Redesigning a Minibinder Against Haloacid Dehalogenase

The surface of haloacid dehalogenase covered by this 63-residue minibinder centered on a helix in which acidic side chains were interspersed with nonpolar ones. Beside it lay the end of another helix and a short loop. All structures and outcomes were computed rather than measured, so every effect on binding is a prediction.

Target sequence: MLADIAEKIQETFDAKDAAREEAYRRSREVVRACSAAIWGIHRGEFDEARALIESAARSLDEIKRTLAPHLDIYFGGFVEHAQQEYAEASIVYSVIRGENIPSPEDLGVEYAAYLGGLGDTVGELRRHALDLIREGHADDAFPFLDVMDEIYYTLMRFDYPDAITRGLRGKVDAARSLIERTRGDLVAAARR

Starting binder: MTERQRRIVEAALERWREALRRYRREGSPESKAAMAAAYGEAKSILILYGVHVVDLVRVSRTA

Modelled complex:
Amino acid sequence: MLADIAEKIQETFDAKDAAREEAYRRSREVVRACSAAIWGIHRGEFDEARALIESAARSLDEIKRTLAPHLDIYFGGFVEHAQQEYAEASIVYSVIRGENIPSPEDLGVEYAAYLGGLGDTVGELRRHALDLIREGHADDAFPFLDVMDEIYYTLMRFDYPDAITRGLRGKVDAARSLIERTRGDLVAAARR
Amino acid sequence: MTERQRRIVEAALERWREALRRYRREGSPESKAAMAAAYGEAKSILILYGVHVVDLVRVSRTA
Repeated sequence: MLADIAEKIQETFDAKDAAREEAYRRSREVVRACSAAIWGIHRGEFDEARALIESAARSLDEIKRTLAPHLDIYFGGFVEHAQQEYAEASIVYSVIRGENIPSPEDLGVEYAAYLGGLGDTVGELRRHALDLIREGHADDAFPFLDVMDEIYYTLMRFDYPDAITRGLRGKVDAARSLIERTRGDLVAAARR
Repeated sequence: MTERQRRIVEAALERWREALRRYRREGSPESKAAMAAAYGEAKSILILYGVHVVDLVRVSRTA
């Protein structure tokens, strides 16, 4: 009786462990692709960056299929982190291209991951604005500052415990500081 | 957003696009001031009608 019970439990845990290992491996691929995409975006390599983001999207779809029977693993943390990186890369791409910002539903990501990615976008837009300043195009950077402001005010609405928003407050505080530093940099550079 | 509001938004973005193109050609203090004024007007109109400010990026890229 206990041997039969143990064998049935082992079959379930063996399947769950195999699904977890595969999903974790793919989640690392997503994170690497998104990091490379952001690097490419800042270098103006938009076709390559889009291909990396699309590859990340396909890998996230596969993770969802693999973990569908294992929601405890799906919500364990590493999927949310990969989704946050994917949201950031997708939003950064869209903003720098002057395209509409995708919704969480467009991306197929959880809301907390989306908001975290949206918050992390502020730092990448500051980097882009600084690049424009170094290239002698400071006046072209003001629209990006205004997008950073819009993101900040959007995120201010979400006054919930960290158990729900997964550390969003820290990102909002960081975004405010980055925006003020970027505003000062742009005003100083544009005066010339 | 109504059709009238859409036309107001489009007109403001177009005025900024034209002022930005002029400033990029001339680089004068007058053209810079005109560009800054058109930008401020466009931004205010986008905010007034709830249009996302990423459209300012689009205009800047395509001007």

The binder's second helix met the target at Asp139, Phe142, Pro143 and Asp146, while its third spanned from Glu150 to the loop around Gly98. Each variant was made from, and compared with, the best design so far, called the incumbent.

The first variant, R61W, was predicted to bind more weakly. Arg61, in the binder's third helix, had rested against the target's Arg97 despite their like charges. Tryptophan removed that repulsion, contacted target Phe46 and Arg97, and hydrogen-bonded to the Ile96 backbone. These apparent gains did not explain the result.

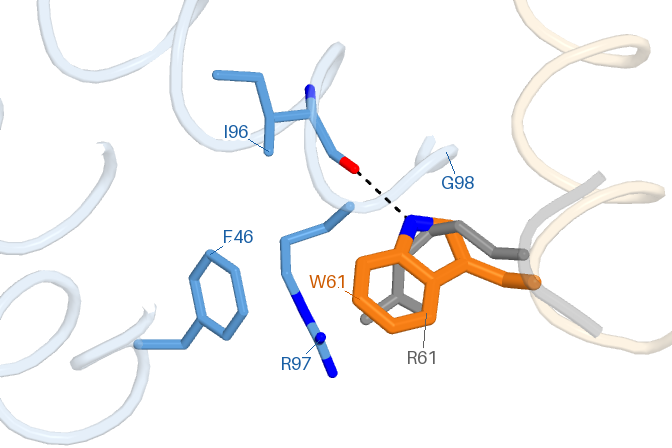
R61W near target Phe46, Ile96, Arg97 and Gly98, with the old side chain gray, the new one orange and target residues blue. In every panel, a dashed line is a polar contact in that particular model; the text counts only contacts that most of the models share.

With Y39N, in the second helix, the modelled interaction became far weaker. Tyr39 had laid its ring against target Phe142 and Pro143 while hydrogen-bonding to Asp146 and the Phe142 backbone. The variant could not be placed reliably, probably because asparagine lacks the reach and surface to do both jobs.

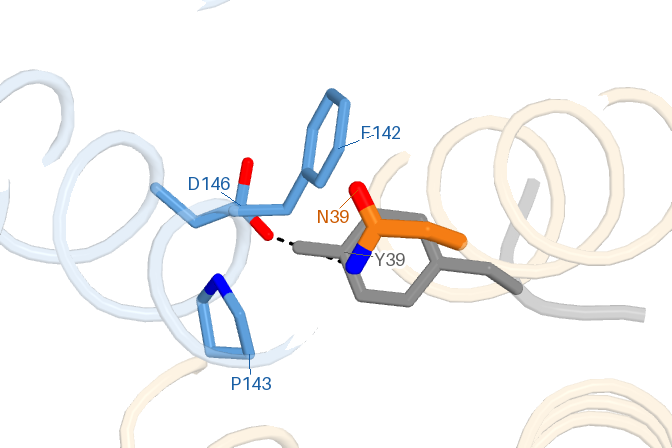
Y39N beside target Phe142, Pro143 and Asp146.

K43E, one turn further along, was predicted to destabilize the complex greatly. Lys43 had formed a salt bridge with target Asp146, and glutamate replaced that attraction with a likely repulsion between carboxylates. The binder's Lys32 also lost its hydrogen bond to the backbone of target Ala190.

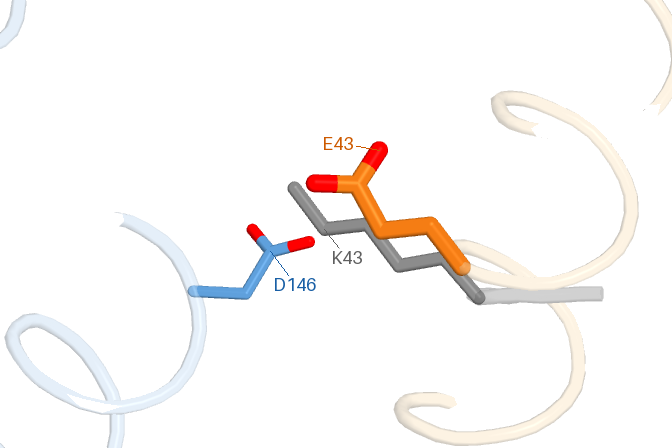
K43E beside target Asp146.

Y39V underperformed badly in silico and gave no dependable model of the complex. Valine is nonpolar, but it is short and has no hydroxyl, so it presumably could replace neither tyrosine's broad contact nor its hydrogen bonds.

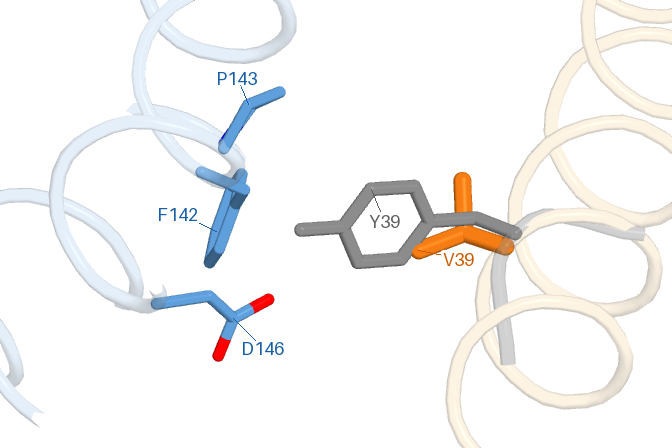
Y39V laid onto the earlier design's pose, with target Phe142, Pro143 and Asp146.

R24Y+Y39H+V54F was predicted to bind far more weakly. It removed the first helix's salt bridge to target Asp140, replaced Tyr39, and enlarged a valine that had lain against target Gly98 and Glu99. No trustworthy pose emerged, and the three effects could not be separated.

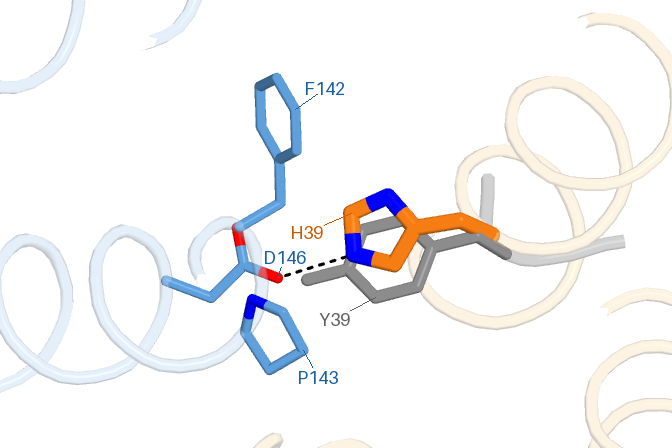
Y39H beside target Phe142, Pro143 and Asp146.

K32R+A36R+S60L outperformed the starting design in silico and became the incumbent. In the second helix, Arg32 preserved lysine's salt bridge to target Asp139 and hydrogen bond to the Ala190 backbone, while Arg36 grazed both residues where alanine had made no lasting contact. In the third, Ser60 had only brushed the target, whereas leucine settled against its Asp140 and Phe144. This added packing may have helped offset the loss of the bonds from binder Tyr23 and Arg24 to target Asp139 and Asp140, although no mutation was tested alone.

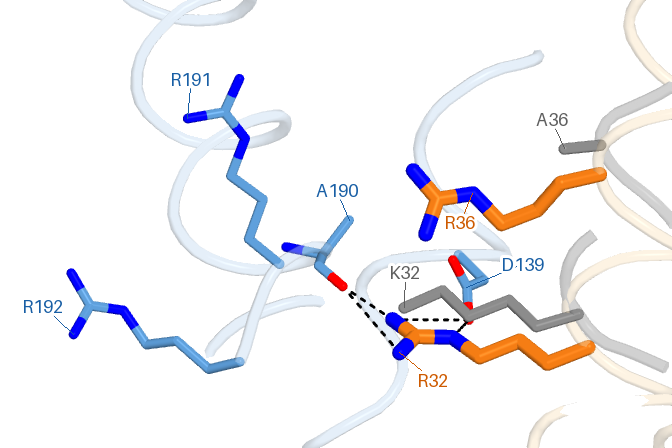
K32R and A36R near target Asp139, Ala190, Arg191 and Arg192.

On this background, Y39I weakened the modelled interaction. Isoleucine still touched target Pro143 but gave up the contact with Phe142 and both hydrogen bonds. Gains elsewhere, including a restored bond from binder Tyr23 to target Asp139, apparently did not compensate.

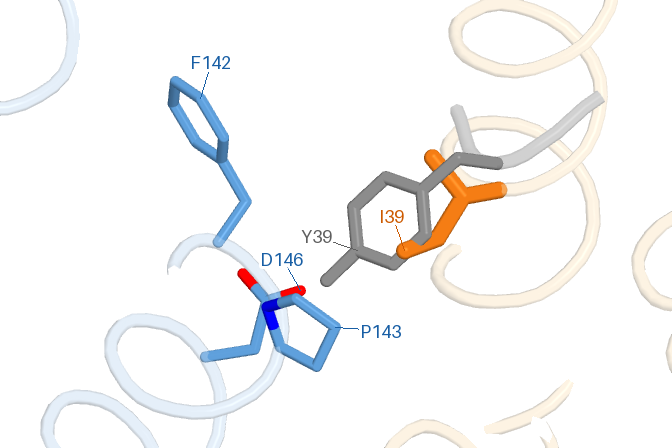
Y39I beside target Phe142, Pro143 and Asp146.

R32W was predicted to destabilize the complex. Tryptophan hydrogen-bonded to target Asp139, but arginine's salt bridge and its bond to the Ala190 backbone were gone. Since the variant lost ground even as binder Tyr23, Arg24 and Arg36 gained contacts, a flexible cation seemed better suited to this acidic spot.

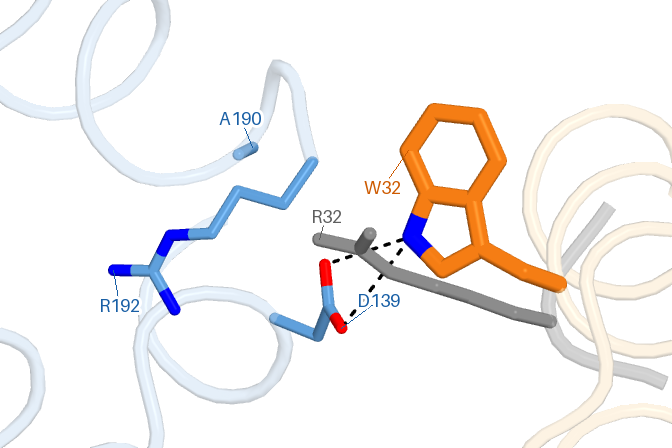
R32W near target Asp139, Ala190 and Arg192.

The third-helix variant V54Y+L56F+R61Q underperformed by a wide margin in silico. Tyr54 exchanged valine's contact with target Gly98 for Ile101, Val147 and Glu150, and Phe56 stayed on target Pro143. Gln61 kept a hydrogen bond to the target's Ile96 backbone but let go of Arg97. Binder Tyr39 also lost its bond to target Phe142, and binder Arg58 its contact with Gly98, suggesting that the combination disturbed the fit of neighboring residues.

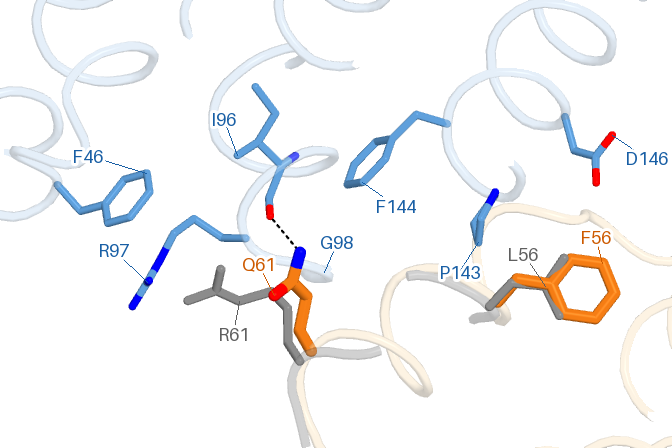
R61Q and L56F with target residues including Ile96, Arg97, Pro143 and Phe144.

R61I was predicted to bind more tightly and was carried forward. In the incumbent, Arg61 had hydrogen-bonded to the backbones of target Ile96 and Arg97, at the price of holding two positive charges close together. Isoleucine only skimmed Ile96, Arg97 and Gly98. Relief of repulsion may have helped, but tryptophan had also removed the charge, so a compact side chain probably mattered too.

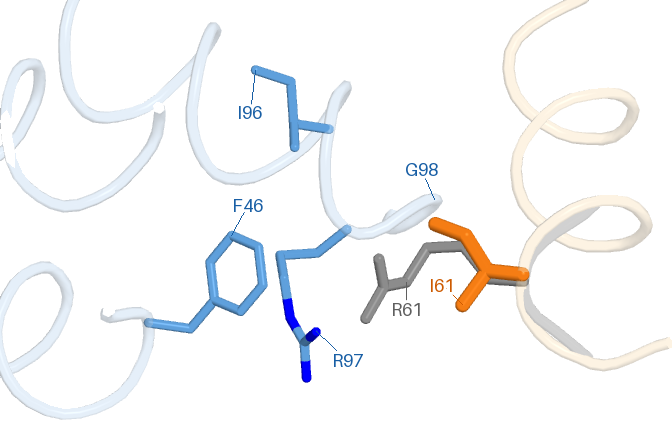
R61I near target Phe46, Ile96, Arg97 and Gly98.

The modelled interaction became much weaker with K43N+V57W+R58H, for which no reliable placement was found. The mutations removed the charge paired with target Asp146, put a bulky ring where Val57 had nestled among target Gly98, Pro143 and Phe144, and replaced an arginine that hydrogen-bonded to target Asn100 and the Gly98 backbone. Any of these could have contributed.

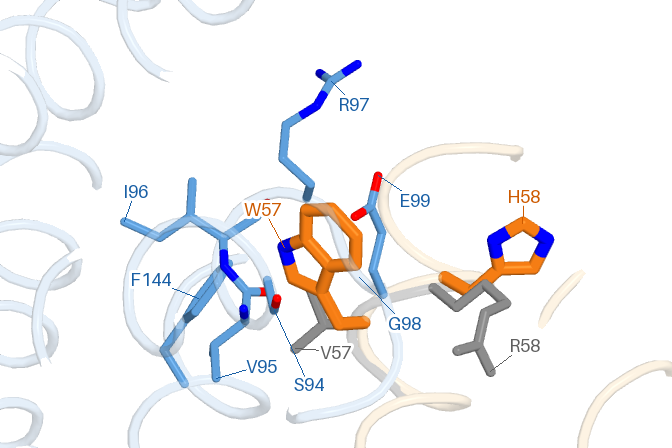
V57W and R58H laid onto the earlier design's pose, with target Ser94 through Glu99 and Phe144.

M35N+V53Y+V54L was predicted to destabilize the complex severely. Asn35 lost methionine's contact with target Asp139. Tyr53 kept its backbone hydrogen bond to target Glu150 and still touched Asp146 and Val147, but no longer packed against the glutamate. Leu54 reached target Val95 as well as Gly98, while binder Val57 lost touch with Gly98. Shortening one side chain and enlarging two plausibly spoiled a close fit.

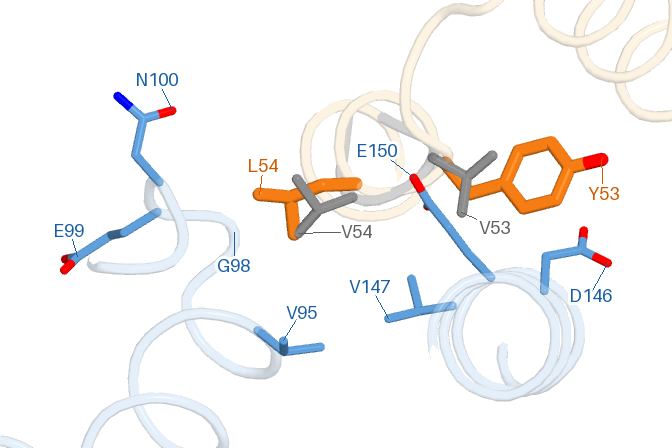
V54L and V53Y with target residues including Val95, Gly98, Asp146, Val147 and Glu150.

H52S, in the loop before the binder's third helix, strengthened the modelled interaction and joined the incumbent. Serine hydrogen-bonded to target Glu150 just as histidine had, and binder Val54 gained contacts with target Ile101 and Val147. The smaller donor may have let the start of the helix sit closer.

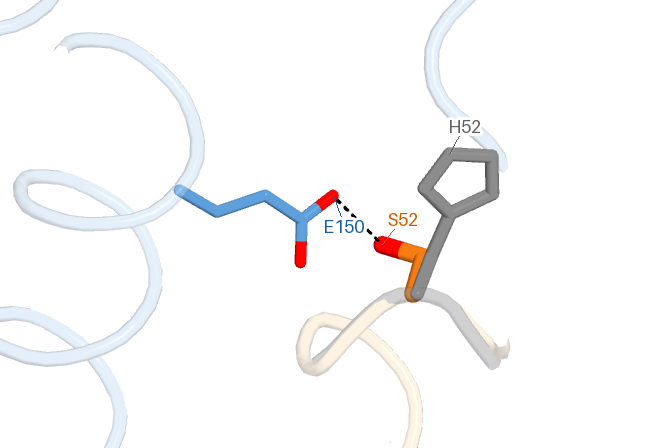
H52S beside target Glu150.

M35Y+V57Y+L60Q was predicted to bind much more weakly, and its position on the target was uncertain. Tyrosines replaced the methionine on target Asp139 and the valine among Gly98, Pro143 and Phe144, while polar glutamine replaced the leucine on Asp140 and Phe144. Crowding and lost nonpolar contact were both possible causes.

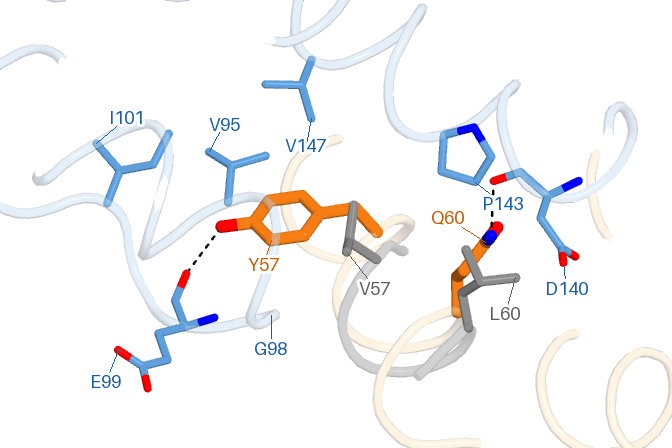
V57Y and L60Q with target residues including Gly98, Ile101, Asp140 and Pro143.

G40R left predicted binding essentially unchanged and was not kept. Neither glycine nor arginine at this second-helix position made a persistent contact with the target, so the added charge apparently found no partner.

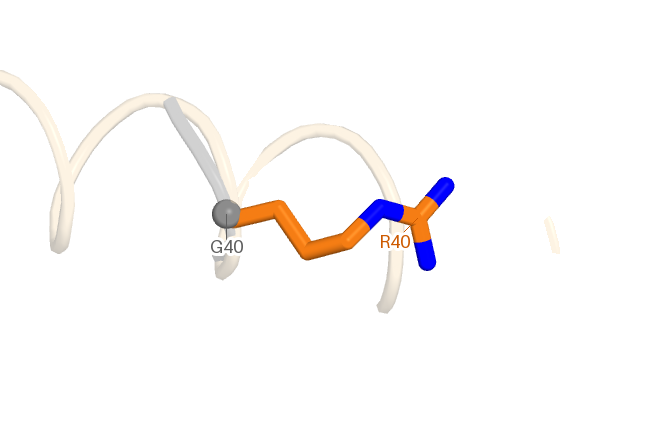
G40R, with no target residue close enough to be drawn.

The best design overall carried K32R+A36R+H52S+S60L+R61I and was predicted to bind far more tightly than the starting binder. In its confidently modelled interface, Arg36 formed a salt bridge with target Asp139, and Ile61 rested against target Arg97.

Final binder: MTERQRRIVEAALERWREALRRYRREGSPESRAAMRAAYGEAKSILILYGVSVVDLVRVLITA

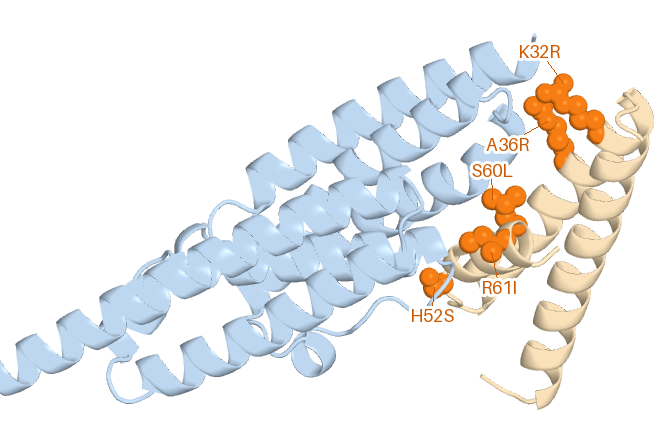
The final complex, with the target pale blue, the binder pale orange and side chains that differ from the start as orange spheres.

The predictions favored a binder whose second helix paired cations with the target's acids: Lys43 at Asp146, and Arg32 and Arg36 at Asp139. Between them, Tyr39 supplied both a ring for target Phe142 and Pro143 and a hydrogen-bonding hydroxyl, and no replacement tried matched it. In the binder's loop, a small donor, Ser52, suited target Glu150.

Along the third helix, the models favored valines at 53, 54 and 57, Arg58 bonding to the target's loop, Leu60 against target Phe144, and a compact, uncharged Ile61 beside target Arg97. Apart from position 61, these preferences rested on combined mutations and were less certain. The changes to avoid were replacing Tyr39, placing an acid at 43, trading the cation at 32 for tryptophan, and loading the third helix with aromatic rings, even where they appeared to add contacts.